An isoleucine near the C-terminus of the target, the gamma subunit of acetone carboxylase from Nocardiopsis, touches all three helices of a 90-residue minibinder. It ends a largely helical stretch of nonpolar side chains dotted with charges. Every structure and binding outcome here comes from computational prediction, and none is measured.

Target sequence: MTRADIRTIVDLDVPDQGRFEVPTMTVRIRLRAAESPWGSGRCSPVIRPVIIDTLCPRCGGLRGQARNLNQHEDGAWYSVDVWDNPCGHVDRYESVAEEAEKREVVDLVCPVCEHTAFDEGEVFQVRGSSRWASAVLVDHLARHEPLDLAEHIIGGRR

Starting binder: SEEQKKEVVELVREIIRLLMKLFYRRYRNGRMSEKLFNAAFNFVEFLKYLRDPGLYPDGKPLSDEEKIEVLRKLVEIVEEIEEEDEAAEQ

The two are predicted to dock like this:
């Protein structure tokens, strides 16, 4: 198994830079309309592009491919993205907005490299959910000699 | 012991081999699952726990026998996931 295989499978949005990143998708979502300052109810819907992981937050399966949907509501046309997840879990726009707002770059530290005092311990930066971060770390751990991993587990100071 | 260390080498080799195999197979098939991610997560958390148990509530050092038992259970879990993949090839 090689880095090229991983990039082929998951990397439609990440250039070949020699760095592993969680793939993302940009989707247009409909948010709740703002309340009118005169108390008459909602204004027009707000359509906002957001960036999310391509992985379902409930199970880690790939999200479906986004497709355009034109809607007509309250005398206005608007366009959003919709997608059907193969896993069957449904993404609600409110949850998608929360995911996009909380999205962060996760610094990954290999527990073995840092423990074995490699030069400057290896830090991986992953943008996305912690579930994908574990796959990145396992891919990195596969590069260690199994004896080095065993020394971390039972050959340590205690 | 040297016997325990040798067993750990073999268990770790098998865990990583299976996880990587399953990640690539399931990504190509679009069938990633929570079980597979949880197995990878637990393996990584185990390694972090061993490095610094104090970061975990009520963290305690594990004996070598306890560490080996965790690895054996992880292998069993990943092997069950592999068996599910083989059954799903129908």
């Amino acid at each position: 198994m090689t880095r090229a295989d991983i990039r082929t499978i998951v990397d439609l949005d990440v250039p070949d830079q020699g760095r592993f990143e969680v793939p993302t998708m940009t989707v247009r979502i409909r948010l709740r309309a703002a309340e009118s300052p005169w108390g008459s109810g909602r204004c027009s819907p707000v359509i906002r592009p957001v960036i999310i992981d391509t992985l379902c937050p409930r199970c880690g399966g790939l999200r479906g491919q986004a497709r355009n949907l034109n809607q007509h509501e309250d005398g206005a046309w608007y366009s959003v993205d919709v997608w059907d997840n193969p896993c069957g879990h449904v993404d609600r726009y409110e949850s998608v907005a929360e995911e996009a707002e909380k999205r962060e770059v996760v610094d990954l530290v290999c527990p073995v490299c840092e423990h074995t005092a490699f030069d400057e311990g290896e830090v991986f930066q992953v943008r996305g959910s912690s579930r994908w971060a574990s796959a990145v770390l396992v891919d990195h751990l596969a590069r260690h000699e199994p004896l080095d991993l065993a020394e971390h587990i039972i050959g340590g100071r205690r | 012991s040297e016997e325990q260390k040798k067993e750990v080498v073999e268990l770790v080799r098998e865990i990583i081999r299976l996880l990587m195999k399953l990640f690539y197979r399931r990504y190509r098939n679009g069938r990633m699952s929570e079980k597979l991610f949880n197995a990878a997560f637990n393996f990584v958390e185990f390694l972090k726990y061993l490095r610094d148990p104090g970061l975990y509530p009520d963290g305690k050092p594990l004996s070598d026998e306890e560490k080996i038992e965790v690895l054996r259970k992880l292998v069993e879990i990943v092997e069950e996931i592999e068996e599910e993949d083989e059954a799903a090839e129908q």

That isoleucine is target I153. Each trial modifies the reference, the best design so far, beginning with the starting binder. Substituted residues belong to the binder, and the residues they touch belong to the target.

## Trial 1: K5H and V44G

K5, in helix 1, packs against L147 and I154 and forms a salt bridge with E151. V44, in helix 2, touches L137. Grafting K5H and V44G onto the reference greatly loosens its predicted grip, and no reliable pose emerges. Glycine removes a nonpolar side chain and favors helices poorly, which may matter more than the loss of lysine's charge.

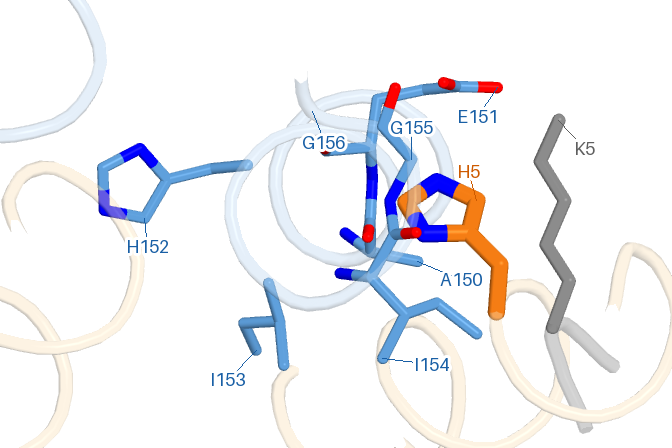
K5H overlaid on the reference pose near target E151 and I154, with the old side chain gray, the new one orange and target residues blue. Only one of the repeated predictions is pictured each time, with dashes for its possible hydrogen bonds; only those that persist from model to model count as bonds in the text.

## Trial 2: V8A and V9A

In helix 1, V8 contacts A150, I153 and I154, while V9 contacts P146, L147 and A150. The predicted affinity conferred by V8A and V9A roughly equals that of the reference, which stays. A8 loses I153 and A9 loses A150. The pose shifts, and new contacts from binder D64 and I68 may compensate.

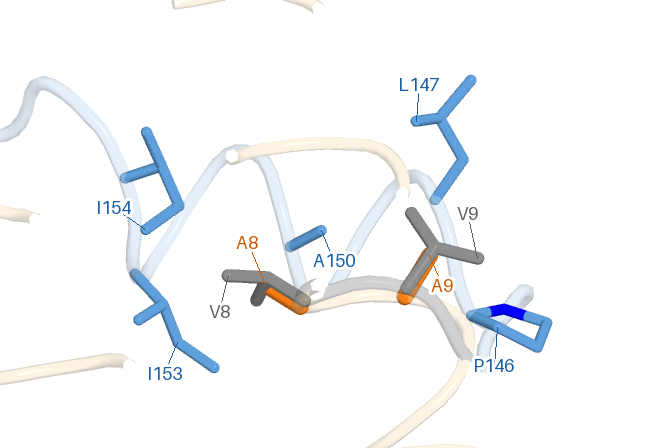
V8A and V9A beside target P146, L147, A150, I153 and I154.

## Trial 3: F46Y and L71D

F46 in helix 2 and L71 in helix 3 both rest on I153. F46Y with L71D makes predicted binding much weaker, leaving no dependable model of the complex. A hydroxyl and a carboxylate are probably costly to bury against isoleucine, though their effects cannot be separated.

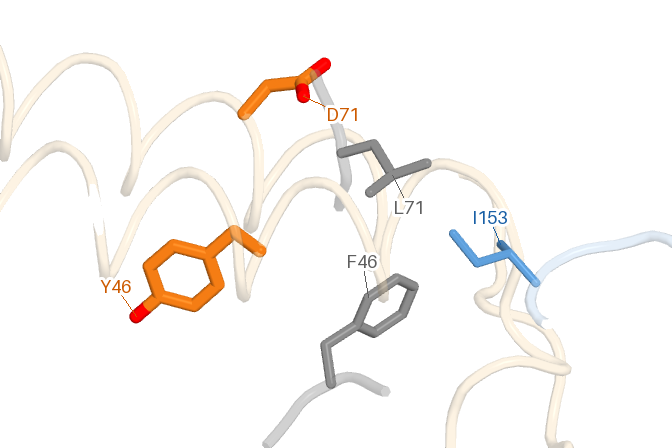
F46Y and L71D overlaid on the reference pose at target I153.

## Trial 4: L19M and R51K

L19, in helix 1, touches V138. R51, in helix 2, lies against P111, E114 and H115, pairing its charge with E114. L19M with R51K is likely neutral for binding, and neither is retained. M19 still meets V138, but K51 keeps only P111, suggesting that the salt bridge is dispensable here.

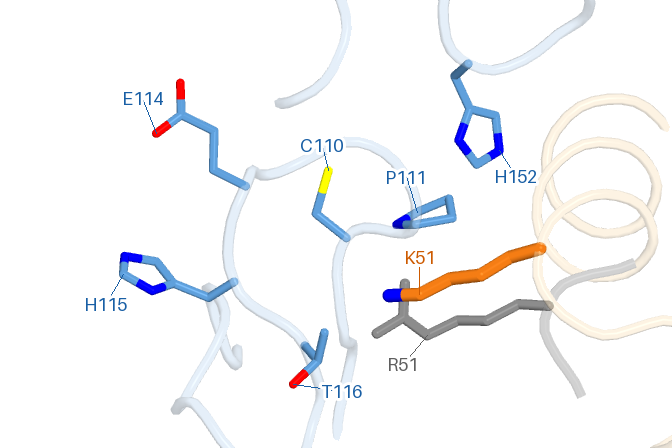
R51K beside target P111, E114 and H115.

## Trial 5: K5S and V12L

K5 reaches L147, E151 and I154, and V12, further along helix 1, meets L149. With K5S and V12L, predicted affinity is essentially flat, so the reference stands. S5 merely grazes A150, while L12 adds I153 as binder F46 loses it. Either the E151 salt bridge contributes little or new packing offsets its loss.

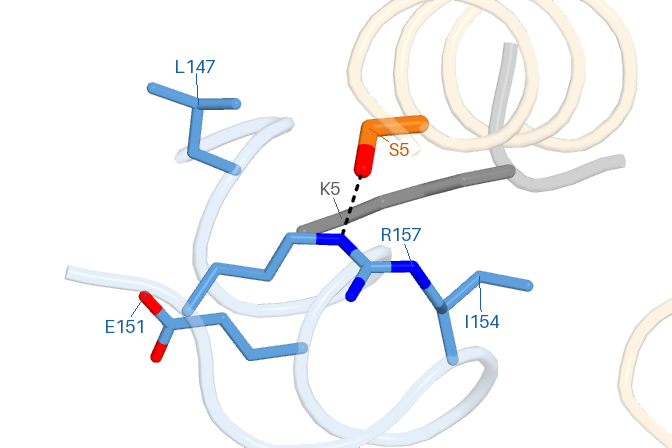
K5S near target L147, E151 and I154.

## Trial 6: K48F and R51Y

K48 and R51 flank P111 from helix 2, and R51 also engages E114 and H115. Grafting on K48F and R51Y sharply loosens the predicted grip, and the binder cannot be placed with confidence. Since trial 4 tolerates losing the salt bridge, aromatic bulk or the removal of two positive charges is a more plausible cause.

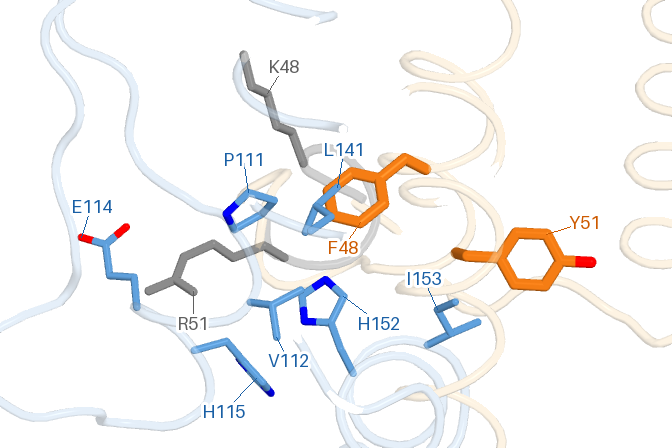
K48F and R51Y overlaid on the reference pose near target P111, E114 and H115.

## Trial 7: V9A and F41Q

V9 sits against P146, L147 and A150, while F41, in helix 2, only brushes S134. The predicted affinity conferred by V9A and F41Q exceeds that of the reference, and this variant replaces it. A9 keeps P146 and L147, and Q41 remains marginal to S134. Elsewhere, binder I16 gains V138 and binder F46 loses I153. Glutamine may suit a lightly engaged position better than phenylalanine, but the contacts do not clearly explain the gain.

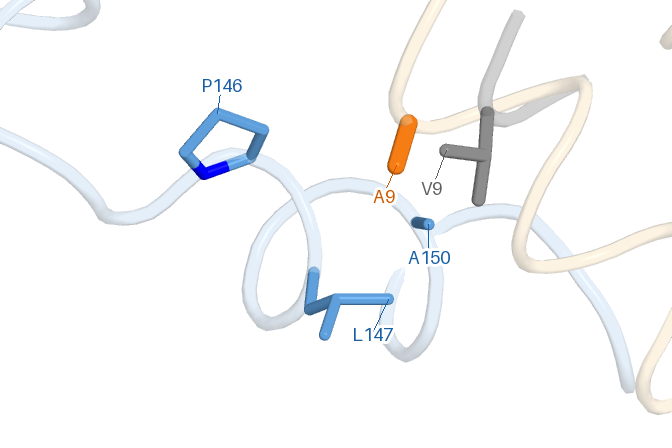
V9A beside target P146, L147 and A150.

## Trial 8: A9W and V12L

A9 touches P146 and L147, and V12 touches L149. A9W with V12L makes predicted binding weaker, so both are dropped. L12 again adds I153, but W9 abandons its partners for target M1 and I6, and binder R13 loses P146. V12L is tolerated in trial 5, which points tentatively to tryptophan being too bulky for this spot.

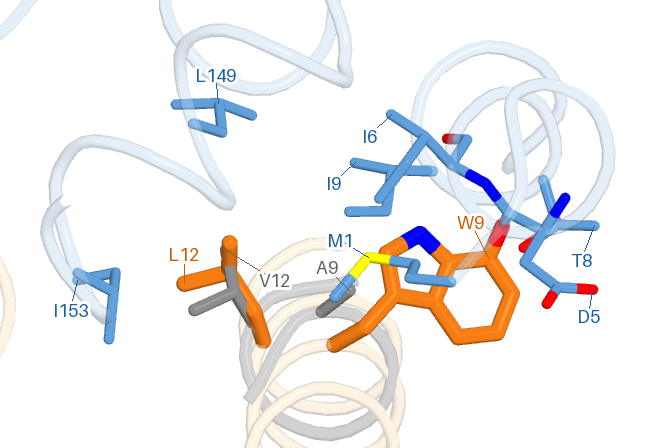
A9W and V12L with target M1, I6, L149 and I153.

## Trial 9: K5R and L19I

In this reference, K5 lies against E151 and I154, and L19 against V138. K5R with L19I is likely neutral for binding, and the reference is unchanged. R5 forms a salt bridge with E151 but loses I154, while I19 preserves the V138 contact. Both substitutions conserve the side chain's character, which probably explains the similar result.

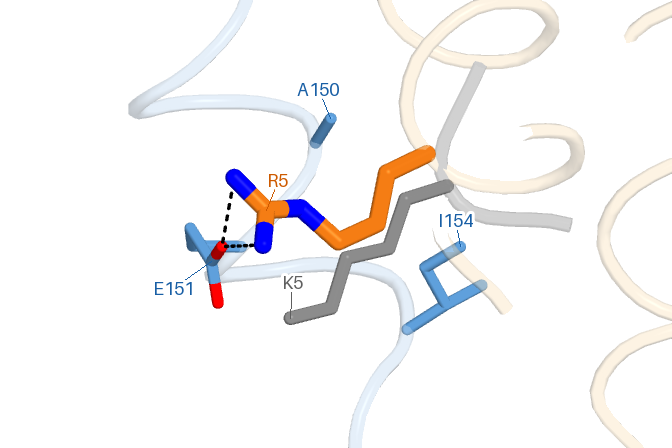
K5R near target A150, E151 and I154.

## Trial 10: K5F and A9I

K5 contacts E151 and I154, and A9, one turn away, contacts P146 and L147. Predicted affinity holds about level with K5F and A9I, and neither is adopted. F5 adds L147 and A150, and I9 also reaches A150, while binder D64 loses its hydrogen bond to the target G155 backbone. This patch apparently accommodates more nonpolar bulk without rewarding it.

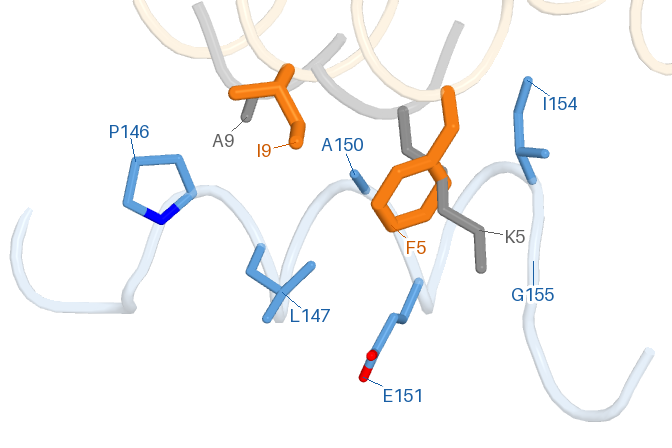
K5F and A9I beside target P146, L147, A150, E151 and I154.

## Trial 11: A9D and A40N

A9 faces P146 and L147, while A40, in helix 2, skims S134 and V138. Grafting A9D and A40N onto the reference greatly loosens its predicted grip, and no trustworthy pose results. Aspartate would put a charge against nonpolar partners, and both new residues favor helices less than alanine does. Either substitution could be responsible.

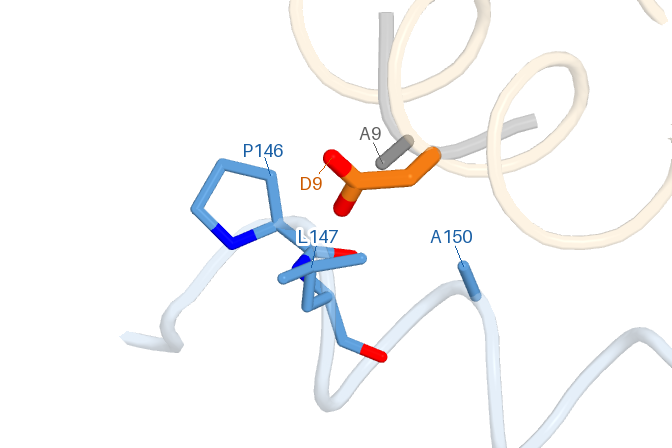
A9D overlaid on the reference pose near target P146, L147 and A150.

## Trial 12: I16L and L19F

Midway along helix 1, I16 packs against V138, L141 and A142, and L19 shares V138. The predicted affinity conferred by I16L and L19F about matches that of the reference, which is kept. L16 retains L141 and A142, and F19 retains V138. The surface seems to accept several hydrophobic shapes.

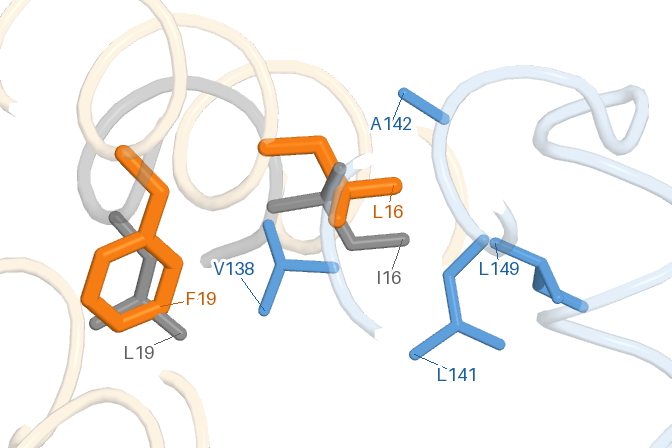
I16L and L19F beside target V138, L141 and A142.

## Trial 13: L19Y and M20R

L19 touches V138, and its neighbor M20 touches target F20, V138 and D139. L19Y with M20R makes predicted binding much stronger, and the variant becomes the reference. Y19 spans A135 and V138, while R20 packs against A142 and forms a salt bridge with D139. The pose shifts, bringing binder F23 onto W132 and binder Y27 onto G60 and G61. Pairing an acidic residue with arginine is an attractive explanation, but tyrosine's added reach may also contribute.

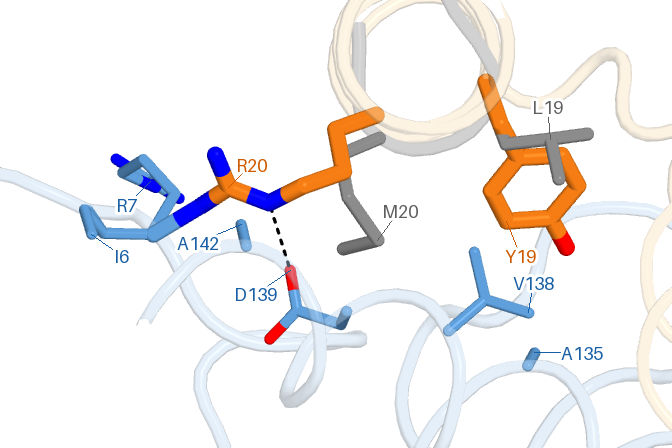
L19Y and M20R near target A135, V138, D139 and A142, with the old binder overlaid on the new pose.

## Trial 14: A9L and K48R

A9 rests on P146 and L147, while K48 now makes only glancing contact with L108. A9L with K48R is likely very detrimental to binding, and both are discarded. L9 trades L147 for A150, and R48 meets P111 and hydrogen-bonds to the D107 backbone. The pose moves, separating binder Y19 from A135 and breaking the salt bridge between binder R20 and D139. These losses plausibly outweigh the new contacts.

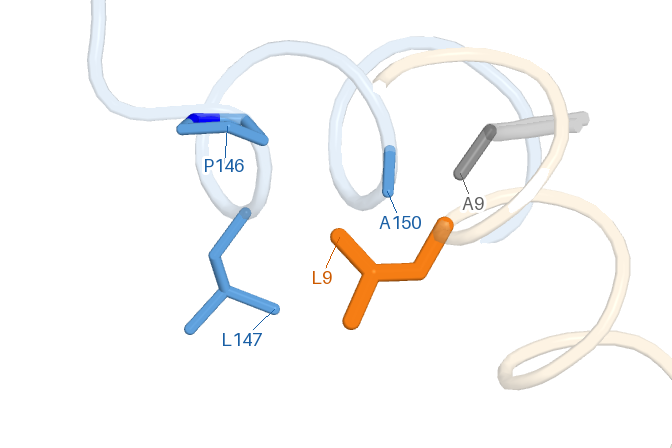
A9L beside target P146, L147 and A150.

## Trial 15: Y24K and Q41F

Y24, in helix 1, touches T8 and hydrogen-bonds to D139. Q41 now packs against S130 and R131 and hydrogen-bonds to S130. Predicted affinity falls steeply with Y24K and Q41F, so the reference stays. K24 only grazes D11, F41 only grazes S134, and the binder shifts. Losing both hydrogen bonds is a reasonable explanation, since lysine fails to take over at D139 and phenylalanine has no polar group.

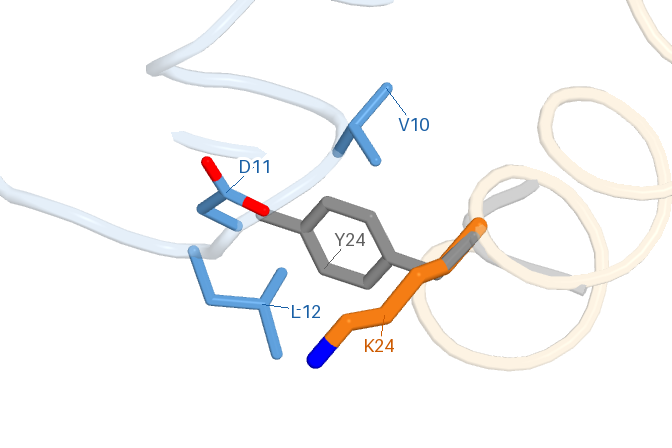
Y24K near target V10, D11 and L12, with the old binder overlaid on the new pose.

## Trial 16: Y27F and F46M

Y27, in helix 1, lies against the loop residues G60 and G61, and F46 again touches I153. Grafting on Y27F and F46M loosens the predicted grip, and neither is carried forward. F27 leaves the glycines for target I9, and M46 makes no persistent target contact. The hydroxyl may help position residue 27, and a ring may fit better at 46.

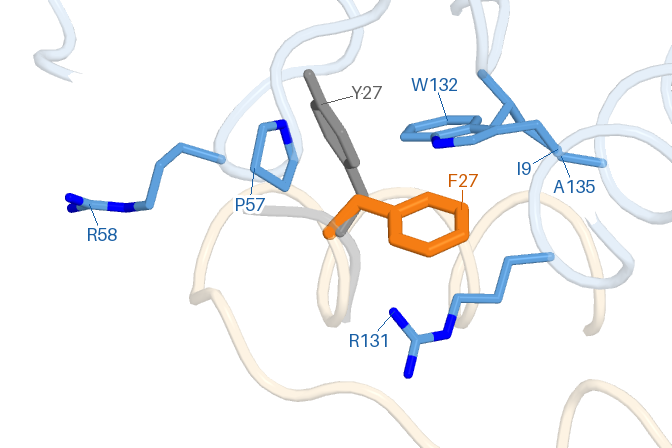
Y27F near target I9, P57, R58 and W132, with the old binder overlaid on the new pose.

## Trial 17: A9V and R20M

A9 contacts P146 and L147, while R20 contacts A142 and pairs with D139. The predicted affinity conferred by A9V and R20M falls far short of the reference. V9 exchanges P146 for A150, M20 touches D139 without a salt bridge, and binder Y27 leaves the glycines as the pose shifts. This supports a role for R20, although valine may share responsibility.

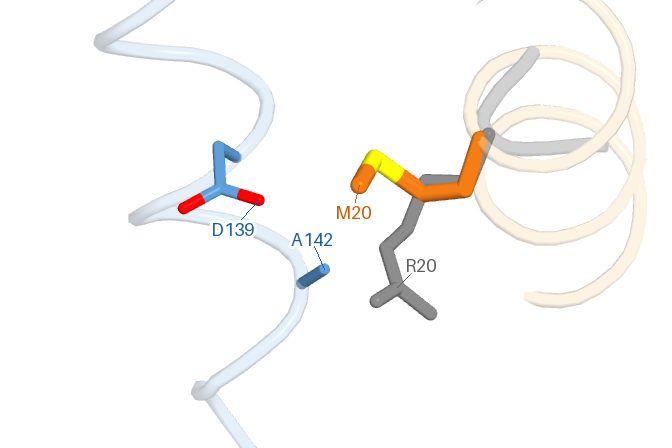
R20M beside target D139 and A142, with the old binder overlaid on the new pose.

## What the target asks of a binder

The best design is that of trial 13, carrying V9A, L19Y, M20R and F41Q. It is predicted to bind far better than the starting binder, with a confidently modelled interface.

Final binder: SEEQKKEVAELVREIIRLYRKLFYRRYRNGRMSEKLFNAAQNFVEFLKYLRDPGLYPDGKPLSDEEKIEVLRKLVEIVEEIEEEDEAAEQ

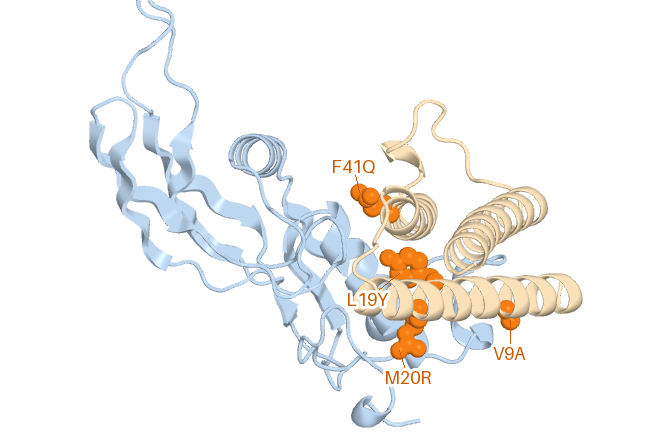
The final complex, with the target pale blue, the binder pale orange and the side chains that differ from the start as orange spheres.

Because substitutions come in pairs, individual preferences remain inferences. The predictions favor a nonpolar core, with binder V8, F46, L47, L50 and L71 around target I153, binder V12 and I16 along target L149, L141 and A142, and binder V44 on target L137. Aromatic binder residues extend it, with Y19 on target A135 and V138, F23 and F37 on target W132, and Y27 on the target's glycine loop.

They also favor matched polar partners, namely binder R20 and Y24 for target D139 and binder Q41 for target S130. Binder position 5 appears permissive. Alanine is the safest choice at binder position 9, although isoleucine is tolerated in an earlier reference.

Changes to avoid, on the same predictions, include aspartate against nonpolar patches, glycine at binder position 44, tryptophan at 9, aromatics at both 48 and 51, and any new contact gained at the expense of the pairings with target D139.